Scientist: The target is an Sm domain-containing protein from the Asgard group, possibly just one domain of it: MPIKALEQQLNDIVSIKLKDQRIFRGRLTRCDMYMNLTLVDAEELEEENTKAKYGQVLIRGNNILWIQIPE

The starting binder is a nanobody, numbered sequentially along its chain rather than by an antibody scheme: QVQLVETGGGLVQAGGSLRLSCAASGRTSGLYLMAWFRQAPGTEREFVALISIRGATYYADSVKGRFVISRDNDKNMAYLQMNSLKSEDTAIYYCGASHRLRIGKELTPEGYSYWGQGTQVTVSS

Backbone model:
């Protein structure tokens, strides 16, 4: 199950693109079996620049297009 | 950006074994998923197996228990050990890879950004 691959990234910084095209980057602190995610120290990105900062972002799994580990 | 090269294909009798290798080069840091797909003449490319950067695996039902996928991140290699081969396993085998986990597309070719040229596996009865 690809969900198990994501659980291996707990406490890592990840970038997540949503179906509405927003991109968030932050430290992944929670991932449930439905791919609902919690990011801390999260930033919303626009064209690689920080558009907004959030302390914590909750992302519904059904809104996720892709997840990437930043280089 | 990432180049993939498959090796290890060939002709083998039913019941036999083969080991495929996929060498990745270029921008390989953070190559989250590596996978094997196969395509027989007149069919679409079908999923065989995938492996994540930290070793989580998933297999198509048709190969489960017979094939083993592995990867060596230090060497940027993925492998497919194919055992108990059947004539139905005859196909061109392709290595795919992606820096991104594309939700809901991991078992389809659209989940992968980079592809090798393929290596032919032929299982004779």
């Amino acid at each position: 199950m690809p969900i198990k691959a994501l659980e291996q990234q707990l406490n890592d910084i990840v970038s997540i693109k949503l179906k509405d095209q927003r991109i968030f980057r932050g430290r992944l602190t929670r991932c449930d079996m439905y791919m609902n995610l919690t990011l801390v120290d999260a930033e919303e990105l626009e064209e690689e620049n920080t558009k907004a900062k959030y302390g914590q972002v909750l992302i519904r799994g059904n809104n996720i297009l892709w997840i990437q580990i930043p280089e | 950006q990432v180049q993939l090269v498959e090796t290890g294909g060939g002709l083998v009798q039913a019941g036999g074994s083969l080991r495929l290798s996929c060498a990745a080069s270029g921008r390989t840091s953070g190559l989250y998923l590596m996978a094997w797909f196969r395509q027989a003449p007149g069919t679409e490319r079908e999923f065989v197996a995938l492996i994540s950067i930290r070793g989580a695996t998933y297999y198509a039902d048709s190969v489960k228990g017979r094939f083993v996928i592995s990867r060596d991140n230090d060497k940027n290699m993925a492998y497919l050990q194919m055992n108990s081969l059947k004539s139905e396993d005859t196909a061109i085998y392709y290595c795919g890879a992606s820096h991104r986990l594309r939700i809901g597309k991991e078992l389809t070719p659209e989940g992968y950004s980079y592809w090798g040229q393929g290596t032919q596996v032929t299982v004779s009865s």

Where do they meet?

Colleague: At a target site combining a helix near the N-terminus, including A5, Q8 and Q9, with nearby D12 and M35 and the strand and loop residues from I64 to E71. All the structures, and every gain, loss or tie, are computational estimates rather than measurements. Each trial alters the parent sequence, meaning the best binder so far.

Scientist: Is the R100L variant, changed in CDR3, a poorer binder than the parent sequence?

Colleague: Yes, it is predicted to be far poorer. Binder R100 lies against target W66 and Q68 and hydrogen-bonds to Q68. With leucine, the complex has no reliable modelled arrangement. Leucine is shorter and cannot donate a side-chain hydrogen bond, so arginine's reach and polar tip probably matter.

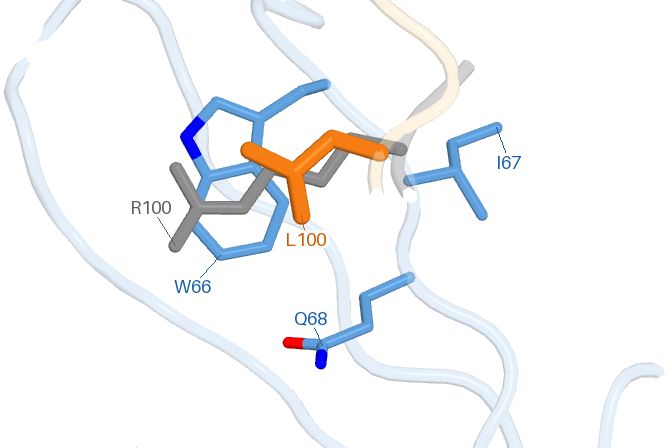
R100L beside target W66, I67 and Q68, with the old side chain in gray, the new one in orange and target residues in blue. Dashes in these pictures mark polar contacts in a single prediction; some don't hold up in repeat predictions, and the text doesn't count them.

Scientist: What does combining R54S in CDR2 with R100L do to affinity?

Colleague: It reduces predicted affinity sharply. Binder R54 normally packs against target Q8, shares backbone-mediated hydrogen bonds with it, and forms a salt bridge with target D12. Serine cannot make that bridge, and again the complex cannot be placed with confidence. But R100L alone is already very damaging, so the cost of R54S is unknown.

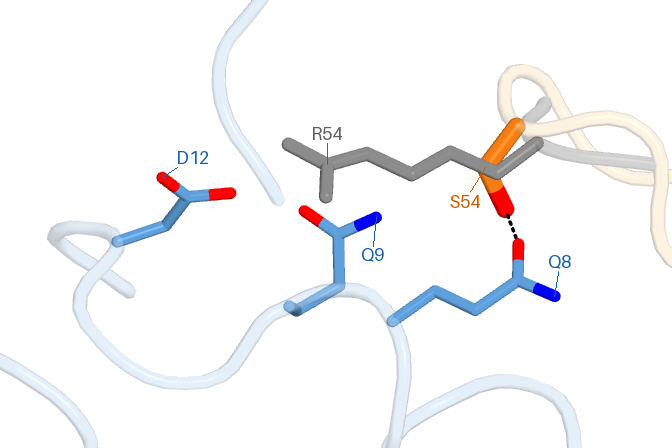
R54S near target Q8, Q9 and D12.

Scientist: After H99D in CDR3, does the binder attach better?

Colleague: No, it is expected to attach less well. Binder H99 only grazes target I67 and Q68, and aspartate similarly grazes Q68 and I69. Binder Y32 even gains packing on target A5, so the contacts don't explain the loss. We keep histidine.

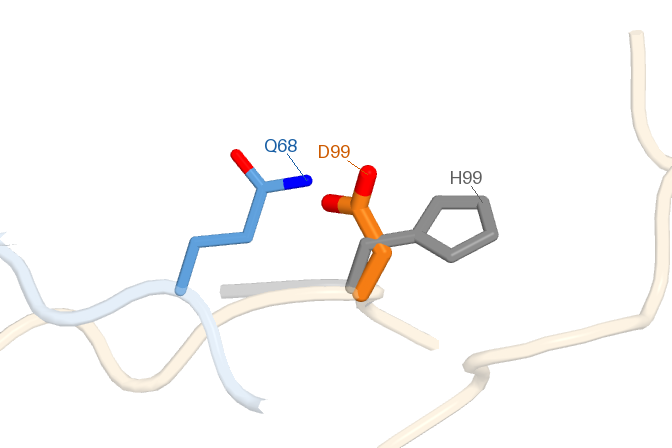
H99D near target Q68.

Scientist: Does S52Y in CDR2 make a poorer binder?

Colleague: No, a better one in the predictions, and it becomes the parent sequence. Serine packs on target A5 and hydrogen-bonds to target Q8, while tyrosine keeps only the packing. Its neighbours adjust too. Binder Y32 gains contact with target I67 and binder Y58 with target M1, while Y32 loses a hydrogen bond to the target A5 backbone and binder A56 leaves A5. The added nonpolar contact may outweigh the lost hydrogen bonds.

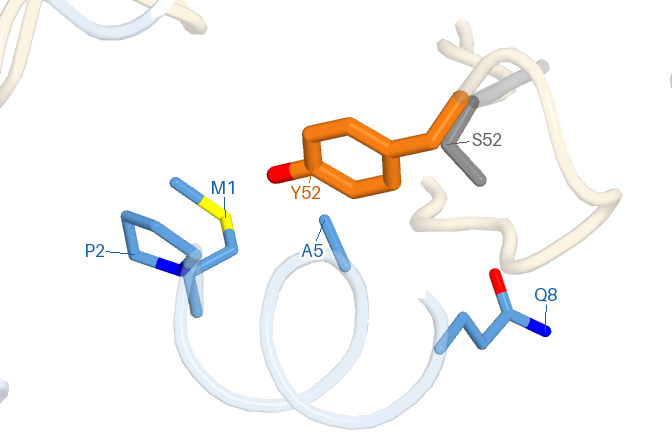
S52Y with target M1, P2, A5 and Q8.

Scientist: How do R100K and L101H together affect affinity?

Colleague: They reduce it, by the computed estimate. Lysine keeps the positive charge and the packing on target W66 and Q68, but lacks arginine's hydrogen bond to Q68. Histidine retains the backbone hydrogen bond between binder position 101 and target I67, and adds packing there. Binder Y32 loses contact with I67, and binder A56 with target K4. The missing Q68 bond is a plausible cause, but either substitution could be responsible.

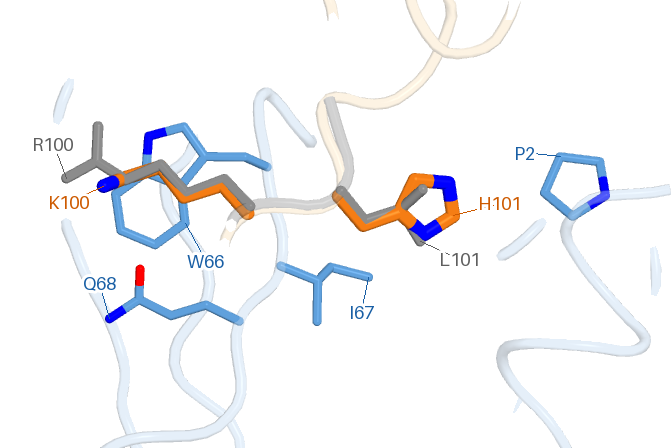
R100K and L101H with target P2, W66, I67 and Q68.

Scientist: Does the binder attach better with R100T?

Colleague: No, its predicted attachment is far weaker, with no trustworthy position on the target. Threonine can hydrogen-bond, but it is probably too short to lie along target W66 and reach Q68 as arginine does. Polarity alone seems insufficient.

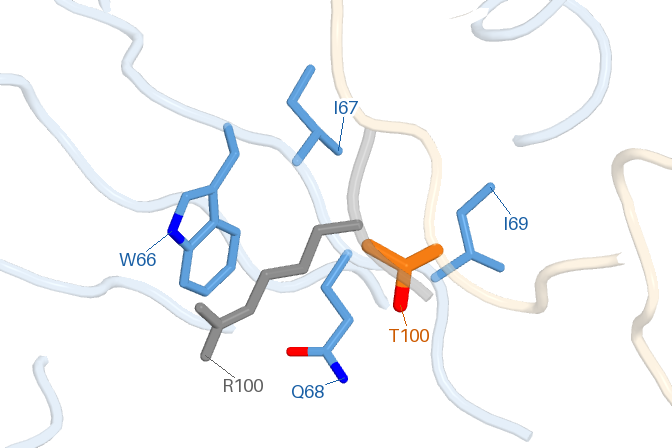
R100T near target W66, I67, Q68 and I69.

Scientist: Is Y32E, in CDR1, a poorer binder than the parent sequence?

Colleague: Yes, much poorer as modelled. The tyrosine rests against target Q9, I67, Q68 and I69. Glutamate hydrogen-bonds to Q9 but packs only on I69, and binder A56 loses a backbone hydrogen bond to target Q8. Replacing a broad ring with a charge beside two isoleucines probably costs more than the new bond repays.

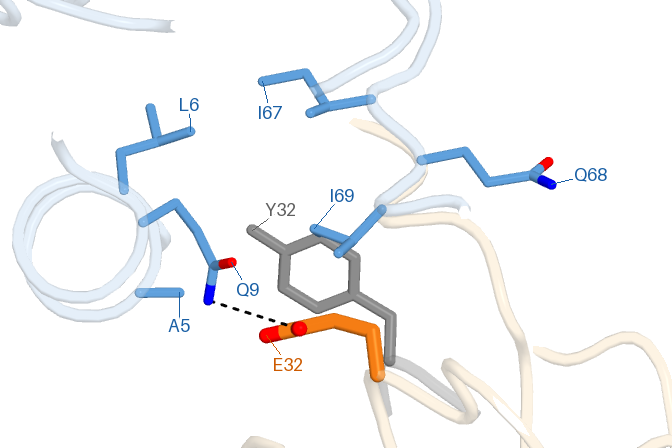
Y32E among target A5, L6, Q9, I67, Q68 and I69.

Scientist: What do S29G in CDR1 and A56V in CDR2 do to affinity?

Colleague: They raise predicted affinity, and both enter the parent sequence. Binder position 29 only brushes target E71 before and after. At 56, alanine packs on target K4 and hydrogen-bonds through its backbone to Q8, whereas valine packs on K4, A5 and Q8. That backbone bond goes, as does one from binder R54 to Q8. Valine's wider coverage of the helix could explain the gain, but glycine may also help the loop, and this trial cannot separate them.

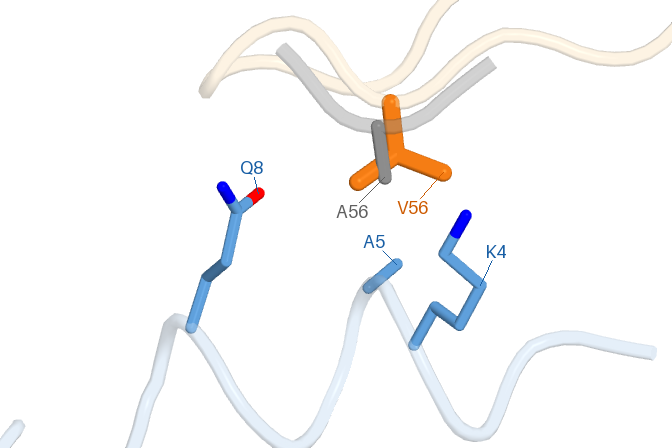
A56V against target K4, A5 and Q8.

Scientist: After R27Y in CDR1, does the binder attach better than before?

Colleague: No, less well according to the prediction. In the parent sequence, binder R27 forms a salt bridge with target E71. Tyrosine finds no lasting contact, and binder V56 also loses its packing on target Q8. This acidic edge of the site seems to favor a positive partner.

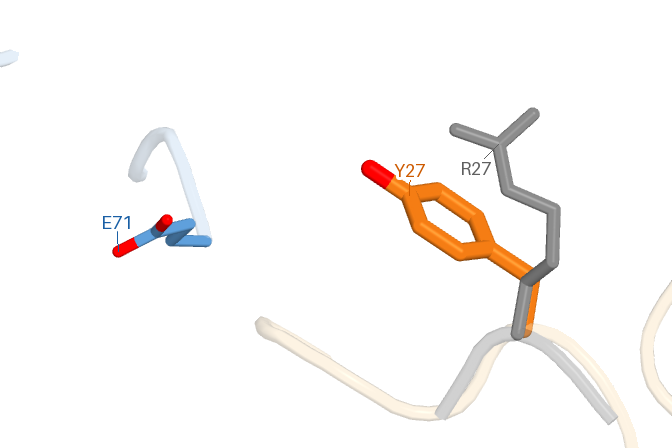
R27Y near target E71.

Scientist: Does going back to serine with Y52S give a poorer binder?

Colleague: Yes, the computed drop is large. Binder Y52 now covers target P2 and A5, while serine holds no stable contact, not even its original bond to target Q8. Binder Y32 gains packing and a hydrogen bond at target A5, evidently without compensating. A small polar group may suit this nonpolar patch poorly.

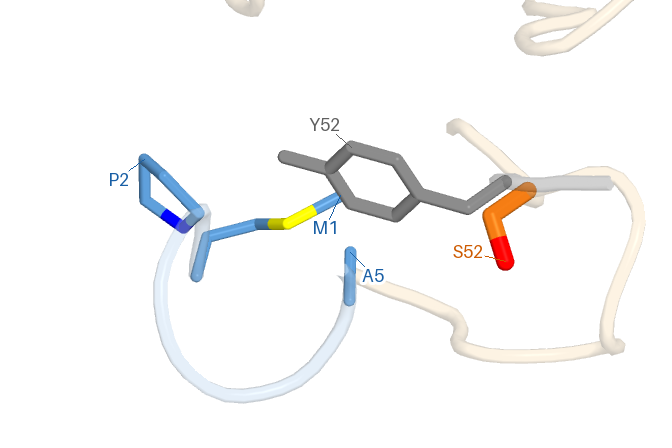
Y52S near target M1, P2 and A5.

Scientist: What happens to affinity with H99Y and R102A, both in CDR3?

Colleague: Predicted affinity falls. Binder position 99 stays in marginal contact around target I67 and Q68, and position 102 around target L65 and W66. Binder L107 gains packing on target M1. These contacts don't account for the decline, and neither substitution can be singled out.

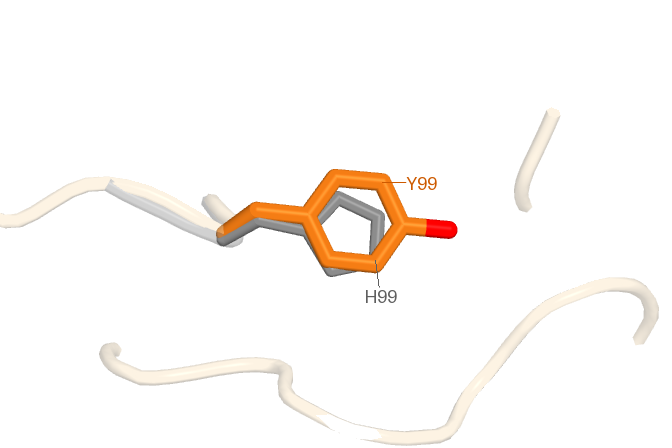
H99Y, with no target residue close enough to be drawn.

Scientist: Does Y32D make the binder attach better?

Colleague: No, it is expected to attach far less well. Tyrosine packs on target Q9, I67 and I69, whereas aspartate keeps only I69, adding a hydrogen bond to its backbone. Binder I53 also loses contact with I69, and binder V56 with target Q8. As with glutamate, a new hydrogen bond apparently cannot pay for lost packing and a charge in greasy surroundings.

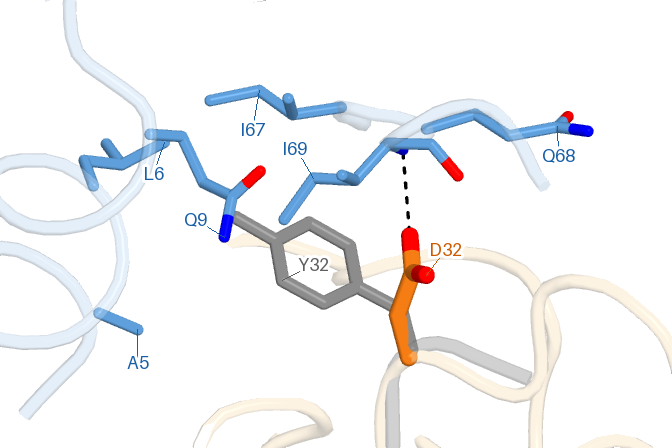
Y32D among target A5, L6, Q9, I67, Q68 and I69.

Scientist: Is the variant with Y32L and the CDR3 substitution I103F a poorer binder?

Colleague: Yes, it is predicted to be poorer. Leucine touches target Q68 and I69 but gives up Q9 and I67. At binder position 103, phenylalanine keeps isoleucine's packing on target M35 and I64 and the backbone hydrogen bond to L65, and also reaches L6 and I67. Binder R54 regains its backbone bond to target Q8. Losing the ring at 32 may outweigh these additions, or the ring at 103 may fit awkwardly, since neither substitution appears alone.

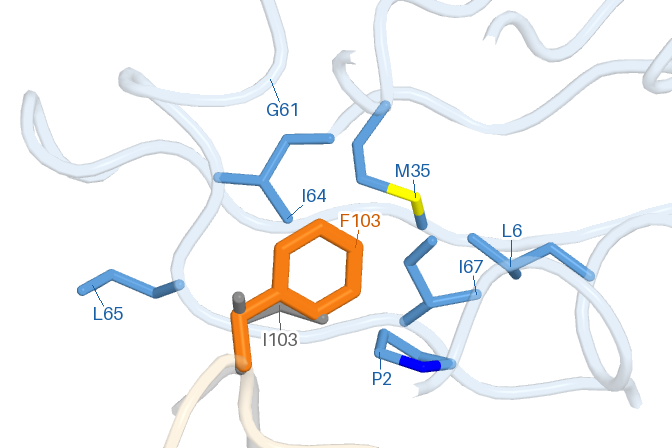
I103F among target residues including L6, M35, I64, L65 and I67.

Scientist: What does Y32F do to affinity?

Colleague: It raises computed affinity and joins the parent sequence. Phenylalanine packs on the same target Q9, I67 and I69 as tyrosine, so the contacts alone don't explain the gain. One inference is that the ring does the useful work, while the hydroxyl is costly to shield from water.

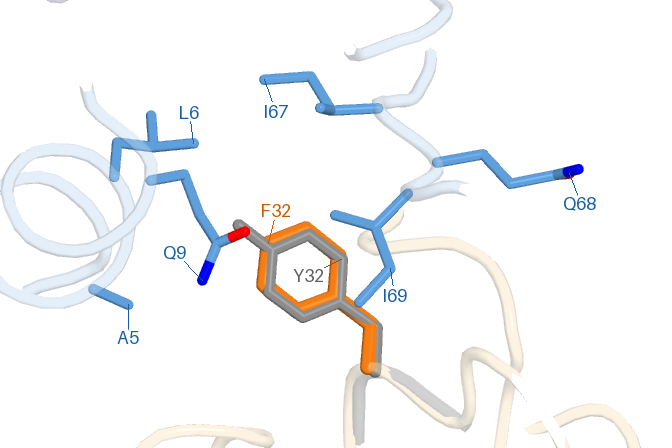
Y32F among target A5, L6, Q9, I67, Q68 and I69.

Scientist: After Y52A, does the binder attach better?

Colleague: No, about as before in the predictions, so tyrosine stays. Alanine gives up the packing on target P2 and A5, merely skimming A5. However, binder L50 and V56 gain contact with target M1, and binder L101 with target L6, which may compensate. A large ring therefore doesn't seem essential. Serine's much poorer result could reflect its polarity, though that trial had a parent sequence with Y32.

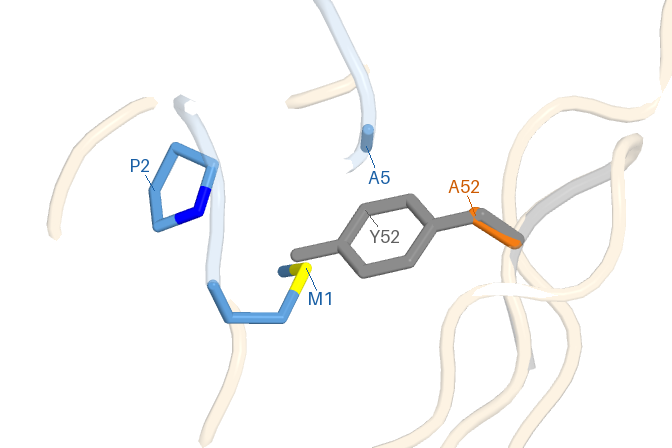
Y52A near target M1, P2 and A5.

Scientist: Is R27F a poorer binder than the parent sequence?

Colleague: Yes, poorer as modelled. The salt bridge to target E71 disappears, and phenylalanine, like tyrosine, makes no consistent contact in its place. Both results suggest that the charge is what helps.

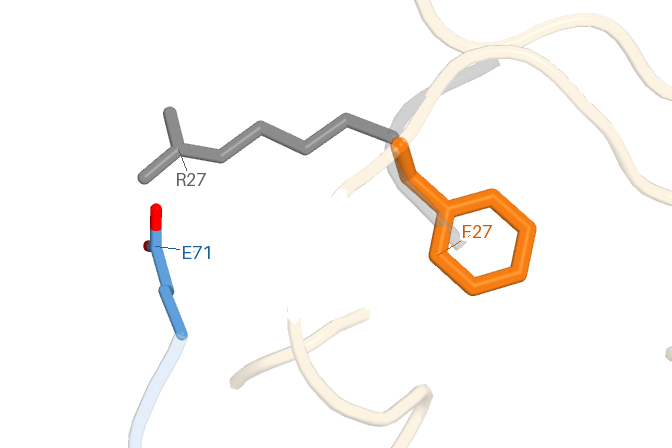
R27F near target E71.

Scientist: Which design is best overall?

Colleague: The one carrying S29G, Y32F, S52Y and A56V. It is predicted to bind far better than the starting nanobody, with a confidently modelled interface: QVQLVETGGGLVQAGGSLRLSCAASGRTGGLFLMAWFRQAPGTEREFVALIYIRGVTYYADSVKGRFVISRDNDKNMAYLQMNSLKSEDTAIYYCGASHRLRIGKELTPEGYSYWGQGTQVTVSS

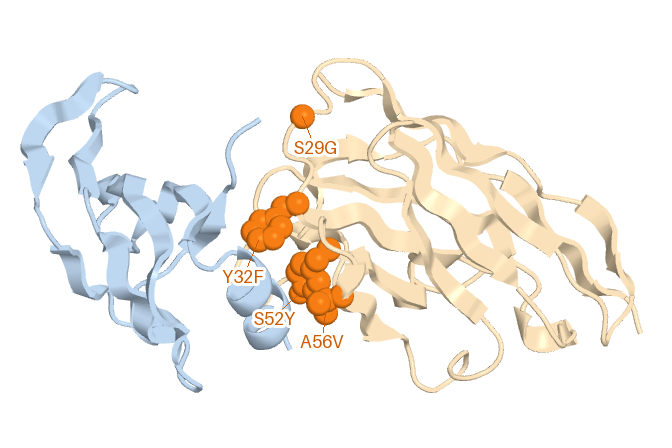
The whole final complex, with the target in pale blue, the binder in pale orange and side chains that differ from the start as orange spheres.

Scientist: So what does this target want from a binder?

Colleague: The predictions favor nonpolar packing supported by well-placed arginines. Binder position 100 shows the strongest preference for arginine, which lies along target W66 and bonds to Q68. Binder position 32 does best with phenylalanine against target Q9, I67 and I69, and binder R27 supplies a positive partner for target E71. On the target helix, binder Y52 covers P2 and A5, though alanine does about as well, and binder V56, favored together with G29, covers K4 and A5.

The modelled interface also includes binder R54 bridging to target D12, binder I53 on target I69, and binder L101 and I103 making backbone hydrogen bonds to target I67 and L65, with I103 packed on M35 and I64. No trial isolates their contributions.

In the binder, the predictions argue against shorter side chains at 100, acids at 32 or 99, serine at 52 and aromatic replacements at 27. They also caution against trading broad packing for an extra hydrogen bond.